Antibody Fv designs against a Burkholderia pseudomallei AMP-binding enzyme

Target, the AMP-binding enzyme (possibly a single domain): ICGFRIELGEIEAQLAKVAGVRETVVLARDSGSPAGEKRLVAYYTGNADVAALREQATRHLPAYMVPSAYVRLDAWPLTPN

Starting Fv, with heavy (HC) and light (LC) chains each numbered sequentially: VH: EVQLQQSGAELVKPGASVKLSCKASGYLSPVYTVHWVKQRPGRGLEWIGRIFSLKDPVKYNLKFKSKATLTVDKPSSTAYMQLSSLTSEDSAVYYCARLDYEEGSQSMYWGQGTTLTVSS VL: QAVVTQESALTTSPGETVTLTCRSSTGAVTTDNFANWVQEKPRHLFTGLIGGTSNRIPGVPARFSGSLIGNKAALTITGAQTEDEAIYFCALLLNDLRVFGGGTKLTVL

Co-folded model of the target and the binder:
């Protein structure tokens, strides 16, 4: 994701539309490459299917905004509390 | 490899407060939870609560909600648990456990435990 | 309040396959319960084995595996070894709280 300004909230909004997603956050993380390149990782709560998340992103976002990894969390934020 | 170093044993009087620490070192994920667990002899493990590195960070077991306060100092990668209004029922070994979230896996690390003795 | 139940004790022999189970009082255990398995050896040595139902923690021997069997979470040790003698705890995410089972003492004779 080099040379582009990426609106992480836009990615999060698209992923939140998938059935089973409760909350989501997207981070640009180090890819582990020698060049120090970053990659987009989506973290989410809920029981959504990763394939559905990837399809939603691919259909509605430019390729450079599609997360390369999807990580389901067992930490359930209590938004009402 | 991630390692968790907990603070040393504590001997305190009833009614006091204590703050236990859990310092993480090594290659750390920015997305993690730290859990605190109480163990008394013959009583198994009791989950106290967890703090999440991102949103809405703290969740407590109701039994400990008025007893424990969990915080994290992100720059030092140190989690804290303050226990208040101590009684002999709080004498136990307390563990921190850190769950780091990565693609395709979940790493889990346990600290060595901190012994707390509440005695008059 | 939710209760997590494990066998209190199991005995196996070196080389045998043994399965420990973890049941929830609130219903069937699914991947939504993120079952974690932790080994306790003498002198309070705790080692995480399985996270999120089936994810083996890095460095854990391949003989340990996690799964769902029926309505329960399961830890299977394929080819048990004498050093596997320990207490095994499961912890389930139930209604946003982690709940530990009572632990299973595994004896390897």
């Amino acid at each position: 994701i080099c040379g582009f300004r990426i609106e992480l909230g836009e990615i999060e909004a698209q992923l939140a539309k998938v059935a089973g997603v409760r909350e989501t956050v997207v981070l640009a993380r180090d890819s582990g490459s020698p060049a120090g390149e970053k990659r987009l990782v989506a973290y989410y709560t809920g029981n959504a299917d990763v394939a559905a998340l990837r399809e939603q992103a691919t259909r509605h976002l430019p390729a450079y905004m599609v997360p390369s990894a999807y990580v389901r969390l067992d930490a359930w934020p209590l938004t009402p509390n | 490899e991630v390692q968790l170093q907990q603070s040393g044993a504590e001997l305190v009087k009833p009614g006091a407060s204590v703050k236990l620490s859990c310092k993480a070192s090594g290659y750390l994920s920015p997305v993690y939870t730290v859990h605190w667990v109480k163990q008394r002899p013959g009583r198994g493990l009791e989950w106290i609560g967890r703090i999440f590195s991102l949103k809405d960070p703290v969740k407590y077991n109701l039994k400990f909600k008025s007893k424990a306060t969990l915080t994290v100092d992100k720059p030092s990668s140190t989690a804290y648990m303050q226990l208040s209004s101590l009684t002999s029922e709080d004498s136990a070994v307390y563990y921190c456990a850190r769950l780091d979230y990565e693609e395709g896996s979940q790493s889990m690390y346990w600290g060595q435990g901190t012994t707390l003795t509440v005695s008059s | 309040q939710a209760v997590v139940t494990q066998e209190s004790a199991l005995t196996t022999s070196p080389g045998e396959t043994v399965t420990l189970t973890c049941r929830s009082s609130t219903g069937a255990v699914t991947t939504d319960n993120f079952a974690n398995w932790v080994q306790e050896k003498p002198r309070h040595l705790f080692t995480g084995l399985i996270g999120g139902t089936s994810n083996r923690i890095p460095g854990v021997p391949a003989r340990f595996s996690g799964s769902l069997i029926g309505n329960k979470a399961a830890l299977t040790i394929t080819g048990a070894q004498t050093e596997d003698e320990a207490i095994y705890f499961c912890a389930l995410l139930l209604n946003d709280l982690r709940v530990f089972g009572g632990g299973t003492k595994l004896t390897v004779l």

All structures and effects on binding here are computed estimates, plausible but never measured.

Design 1. HC Phe52→Leu + HC Lys55→Arg + LC Leu94→Ile is predicted to strengthen binding over the starting Fv. In CDR-H2, Leu52 keeps target Ala75 and trades Leu73 for Leu78, while Arg55 lies against target Thr79 and Pro80, where lysine made only glancing contacts. HC Leu54 gains target Leu27 and Tyr43. LC position 94 makes no lasting contact, so the repacked CDR-H2 is the likelier cause. This becomes the baseline.

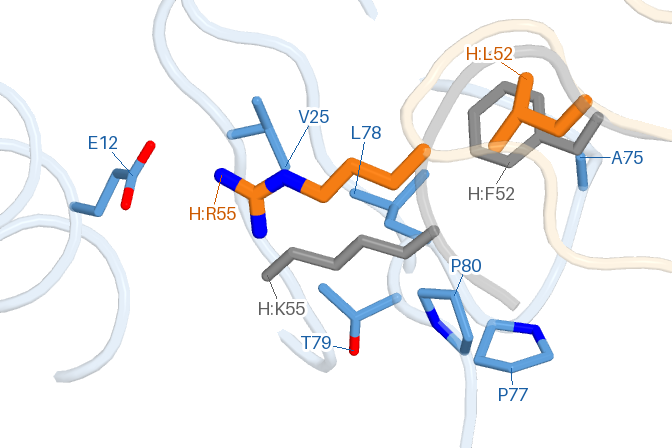
HC Lys55→Arg and Phe52→Leu near target Ala75, Leu78, Thr79 and Pro80, with old side chains gray, new ones orange and target residues blue. Here and below, any dashes link polar atoms that lie close in one sampled model; the discussion ignores those that don't recur across predictions.

Design 2. HC Arg55→Met + HC Gln106→Pro + LC Asp96→Val is predicted to be severely damaging. The pose shifts, with Met55 settling around target Val25 and HC Arg50 losing target Ala75 and Trp76. Val96 cannot keep the aspartate's salt bridge to target Arg22, and proline may distort CDR-H3. The baseline stays.

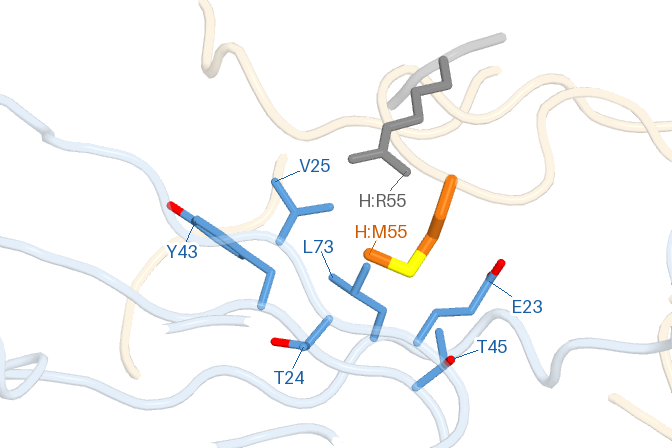
HC Arg55→Met near target Glu23, Thr24 and Val25, with the old binder overlaid on the new pose.

Design 3. For HC Leu52→Trp + HC Glu103→Tyr + LC Asp32→Tyr, the predicted effect is strongly negative. In the baseline, Leu52 rests on target Ala75 and Leu78, Glu103 touches target Ala69, and Asp32 pairs with target Arg72. The bulky rings may not fit, but the variant has no reliable modelled placement from which to read contacts.

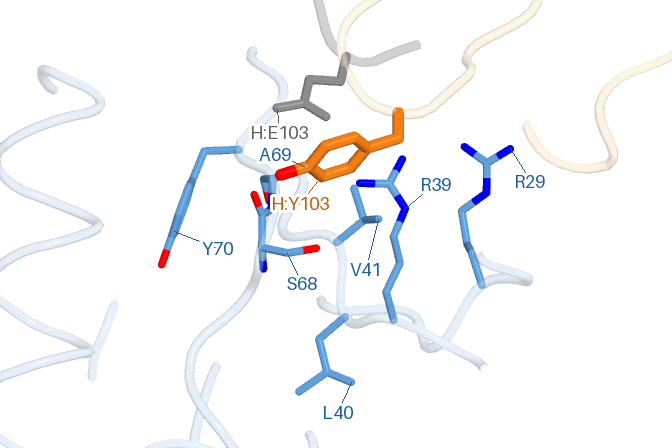
HC Glu103→Tyr, overlaid on the baseline pose, near target Arg39 and Ala69.

Design 4. HC Leu99→Phe + HC Glu102→Asp + LC Asp32→His is predicted to destabilize the complex greatly. In CDR-H3, Phe99 loses leucine's faint contact with target Asp74, while Asp102 keeps the salt bridge to target Arg29. In CDR-L1, His32 replaces a charge pair with hydrogen bonds to target Asn47 and Arg72. The binder moves and CDR-H2 loses packing, with no single mutation clearly responsible.

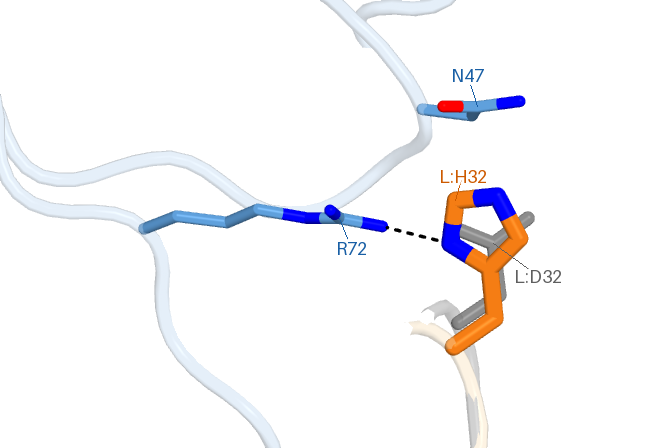
LC Asp32→His beside target Asn47 and Arg72.

Design 5. HC Arg50→Asn + LC Thr31→Tyr + LC Phe34→Arg is predicted to weaken binding. The shorter Asn50 gives up target Ala75 and the hydrogen bond to the Trp76 backbone. Arg34 pairs with target Asp74 but forfeits the ring's packing across Arg72, Leu73 and Asp74, and Tyr31 finds no stable partner. The added salt bridge apparently does not repay these losses.

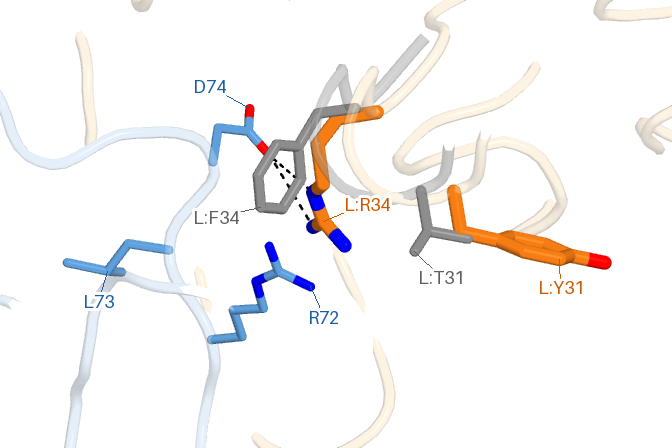
LC Phe34→Arg and Thr31→Tyr with target Arg72, Leu73 and Asp74.

Design 6. HC Leu52→Phe + HC Pro57→Ser + HC Leu99→Glu is predicted to be tolerated, without gain. Phe52 recovers target Leu73, and Ser57 exchanges proline's packing for a hydrogen bond to the target Trp76 backbone. These may offset placing Glu99 near the like charge of target Asp74. Design 1 remains the baseline.

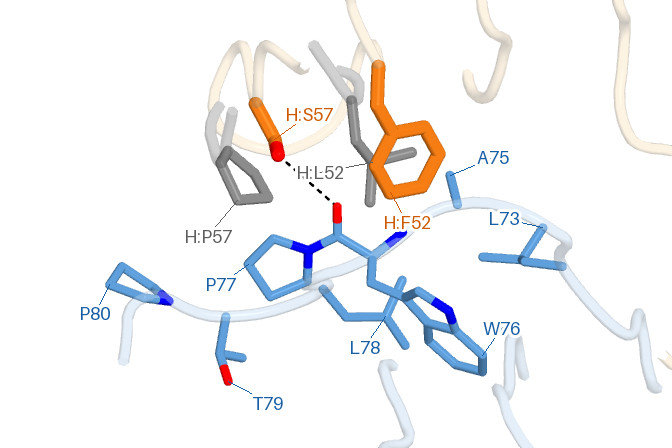
HC Leu52→Phe and Pro57→Ser near target Leu73, Ala75, Trp76 and Leu78.

Design 7. With HC Leu99→Glu + HC Glu102→Asp, binding is predicted to weaken sharply. Glu99 again sits near target Asp74, Asp102 still reaches target Arg29, and HC Leu52 and Leu54 lose packing. Uncompensated repulsion is plausible, but design 6 tolerates Glu99, so the shorter acid at 102 may share the cost.

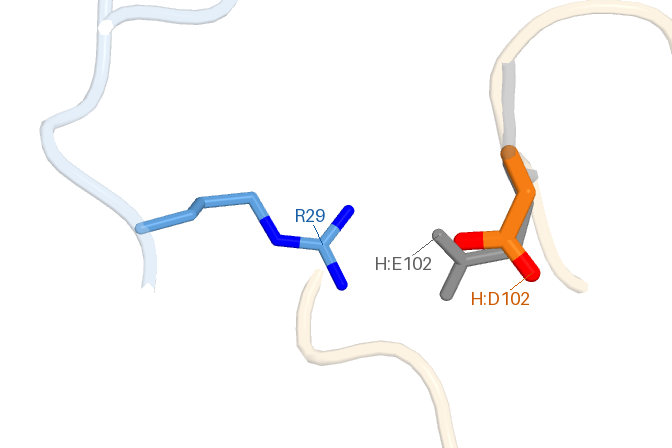
HC Glu102→Asp beside target Arg29.

Design 8. HC Leu99→His + HC Glu103→Arg is predicted to be highly damaging. The modelled complex is too uncertain for contacts to explain why. Glu103 touches target Ala69 in the baseline and pairs with target Arg39 in the starting Fv, so this area may prefer an acid.

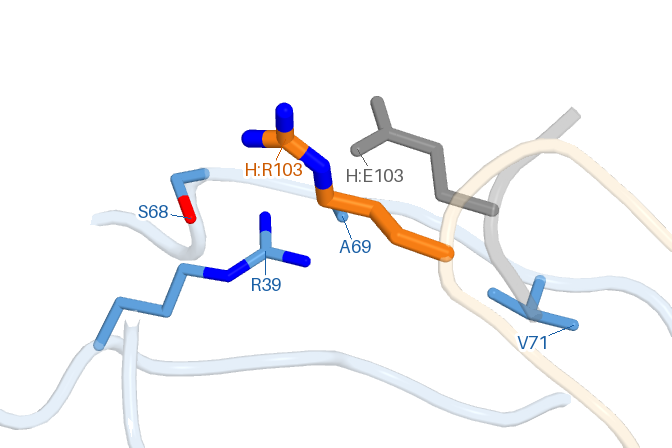
HC Glu103→Arg, overlaid on the baseline pose, near target Arg39, Ser68 and Ala69.

Design 9. HC Pro57→Gly + HC Leu99→Lys + LC Ile57→Asn is predicted to stabilize the complex. Where leucine only grazed target Asp74, Lys99 lies against it and forms a salt bridge. HC Gly57 surrenders most of proline's contact with target Pro77 to Thr79, and LC Asn57 stays off the interface. Charge complementarity is the likeliest explanation, consistent with the lack of gain in designs carrying Phe, Glu or His at 99. All three mutations enter the baseline.

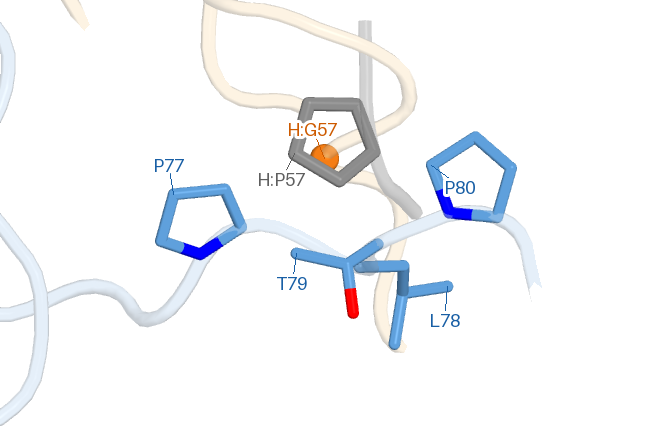
HC Pro57→Gly beside target Pro77, Leu78, Thr79 and Pro80.

Design 10. The predicted effect of HC Leu52→Ser + HC Leu54→Glu + HC Tyr101→Leu is strongly negative. Tyr101 in CDR-H3 spans target Tyr43, Val71, Leu73 and Asp74 and hydrogen-bonds to Asp74, whereas leucine keeps only Leu73. Ser52 still meets target Pro77 and position 54 remains marginal, which points to the missing tyrosine as the main cost.

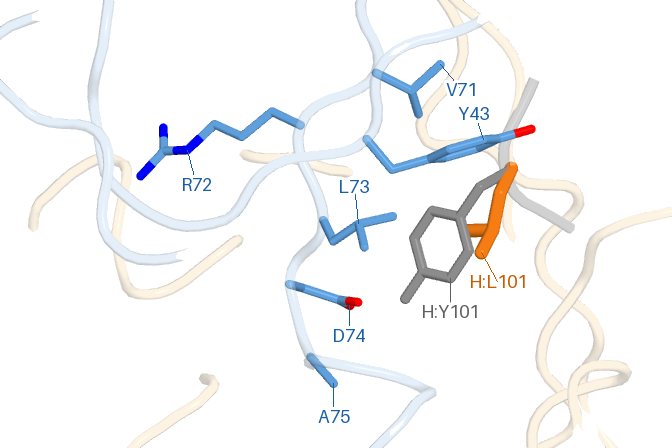
HC Tyr101→Leu among target Tyr43, Val71, Leu73 and Asp74.

Design 11. HC Val58→Tyr + HC Tyr101→Gln + LC Asp32→Leu is predicted to be damaging. Gln101 keeps target Leu73 and the Asp74 hydrogen bond but loses Tyr43 and Val71. Leu32 touches target Asn47 and Arg72 without a salt bridge, and Tyr58 reaches target Pro80. The surviving hydrogen bond may be why the loss is smaller than in design 10.

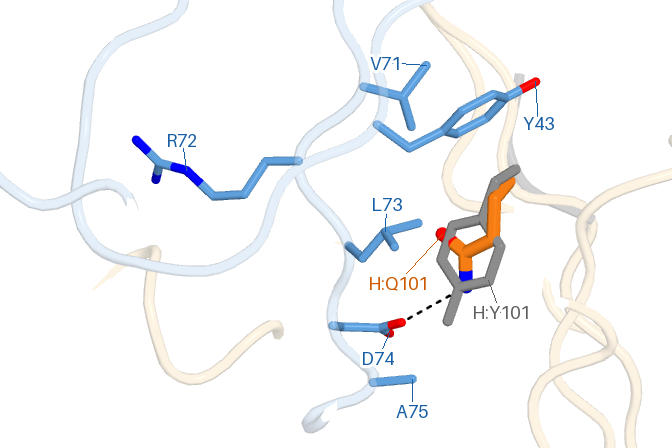
HC Tyr101→Gln with target Tyr43, Val71, Leu73 and Asp74.

Design 12. HC Pro30→Phe + HC Leu52→Phe + HC Tyr101→Glu is predicted to weaken binding greatly. Phe30 in CDR-H1 loosens the contact with target Arg29, and Phe52 moves from target Pro77 to Leu73. Glu101 still touches target Leu73 but puts a negative charge beside Asp74, probably adding repulsion to the loss of the ring.

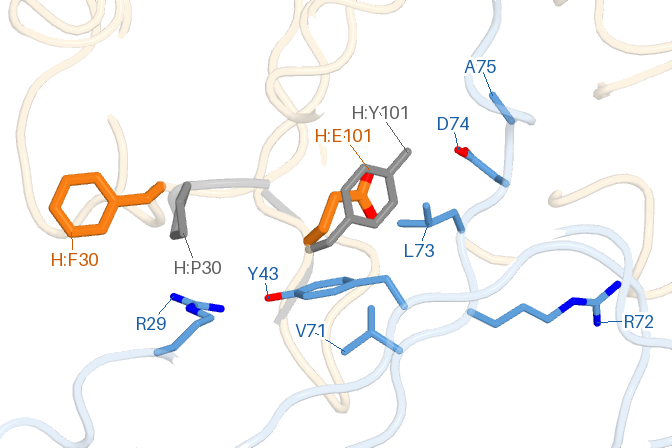
HC Tyr101→Glu and Pro30→Phe with target Arg29, Tyr43, Leu73 and Asp74.

Design 13. For HC Ser29→Ala + HC Glu102→Arg + LC Leu93→Ile, the predicted effect is neutral. Arg102 loses the salt bridge to target Arg29 and merely brushes Val71. Ala29 drops a faint contact with that same arginine, and Ile93 eases away from target Asp74. The salt bridge thus appears dispensable. Design 9 remains the baseline.

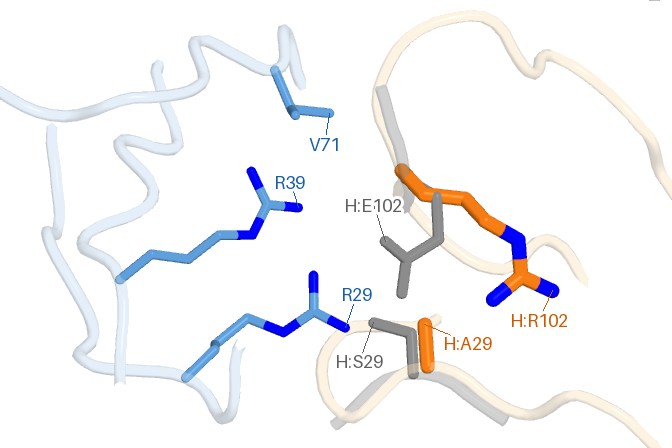
HC Glu102→Arg and Ser29→Ala near target Arg29, Arg39 and Val71.

Design 14. HC Lys99→Tyr + HC Tyr101→Ile + HC Glu102→Val is predicted to destabilize the complex severely. Target Asp74 loses both its salt bridge from position 99 and its hydrogen bond from 101. Ile101 retains only target Leu73, and Val102 lets go of target Arg29. Given design 13, the losses at 99 and 101 probably matter most.

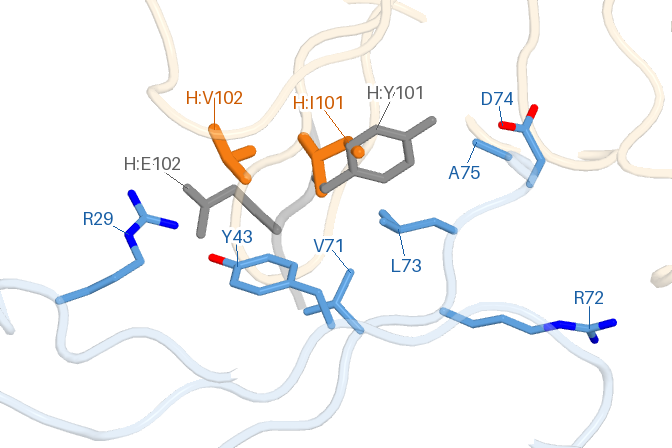
HC Tyr101→Ile and Glu102→Val with target Arg29, Tyr43, Leu73 and Asp74.

Design 15. HC Arg55→Phe + LC Leu93→Phe is predicted to be advantageous. Phe55 extends arginine's contact with target Pro77 to Val25 and Leu78, a nonpolar patch suited to a ring. In CDR-L3, Phe93 spreads from target Asp74 onto Ala75 and Trp76, and LC Asp96 gains a hydrogen bond to the target Trp76 backbone. Either ring or both may be responsible, and both join the baseline.

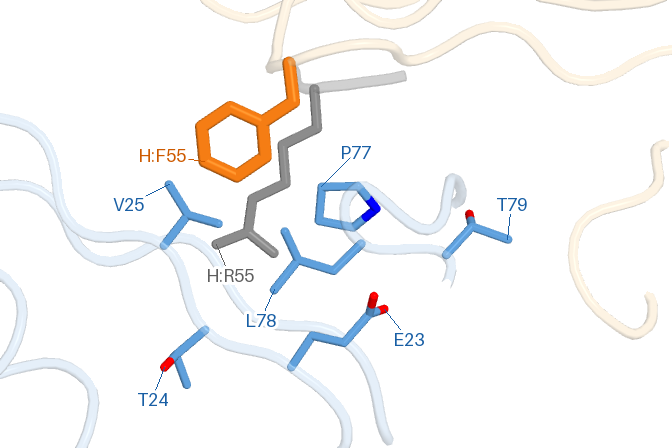
HC Arg55→Phe near target Val25, Pro77 and Leu78.

Design 16. HC Leu52→Ala + HC Tyr101→Arg + LC Arg98→Ile has a large negative predicted effect. Ala52 no longer reaches target Ala75 or Pro77. Arg101 hydrogen-bonds to the target Ala75 backbone instead of Asp74, and Ile98 swaps a salt bridge with target Asp74 for contact with Trp76. The binder repositions, perhaps because that aspartate is less firmly held. The baseline stays.

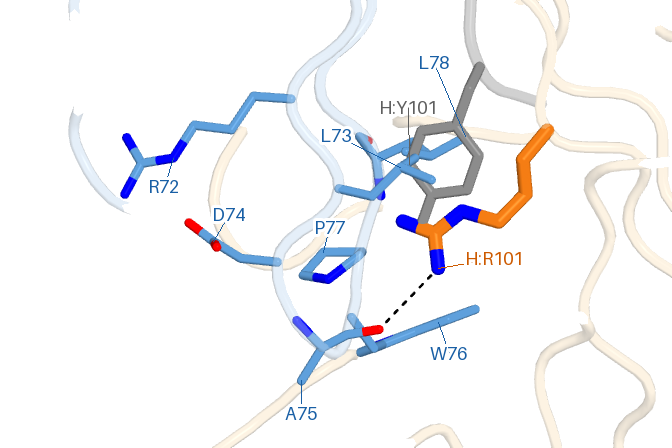
HC Tyr101→Arg among target Leu73, Asp74, Ala75 and Leu78.

Design 15 is the best overall, with a confidently modelled interface and a large predicted improvement on the start. It carries HC Phe52→Leu + Lys55→Phe + Pro57→Gly + Leu99→Lys and LC Ile57→Asn + Leu93→Phe + Leu94→Ile.

Final sequence: VH: EVQLQQSGAELVKPGASVKLSCKASGYLSPVYTVHWVKQRPGRGLEWIGRILSLFDGVKYNLKFKSKATLTVDKPSSTAYMQLSSLTSEDSAVYYCARKDYEEGSQSMYWGQGTTLTVSS VL: QAVVTQESALTTSPGETVTLTCRSSTGAVTTDNFANWVQEKPRHLFTGLIGGTSNRNPGVPARFSGSLIGNKAALTITGAQTEDEAIYFCALFINDLRVFGGGTKLTVL

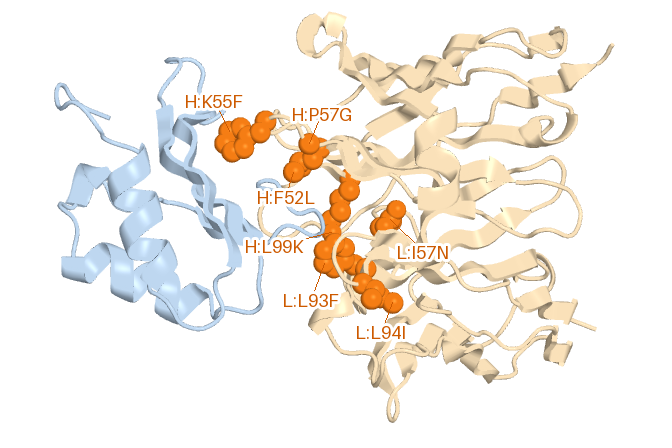
The whole final complex, with the target pale blue, the binder pale orange and side chains that differ from the start as orange spheres.

The predictions favor a binder that surrounds target Asp74 with positive charges, from HC Lys99 and LC Arg98, and a hydrogen bond from HC Tyr101, whose ring also covers target Tyr43 and Leu73. Around that center they favor nonpolar packing: phenylalanine at HC 55 against target Val25, Pro77 and Leu78, aromatic rings at LC 34 and 93 along target Arg72 to Trp76, and leucine at HC 52. They also support keeping HC Arg50 on the target Trp76 backbone and LC Asp32 paired with target Arg72.

The predictions disfavor replacing HC Tyr101, removing the partners of target Asp74, or bringing acids close to it, although one design tolerates HC Glu99. Both designs that replace HC Glu103 lose a reliable pose, whereas the salt bridge from HC Glu102 seems optional. Because every design combines mutations, these preferences for individual positions remain inferences.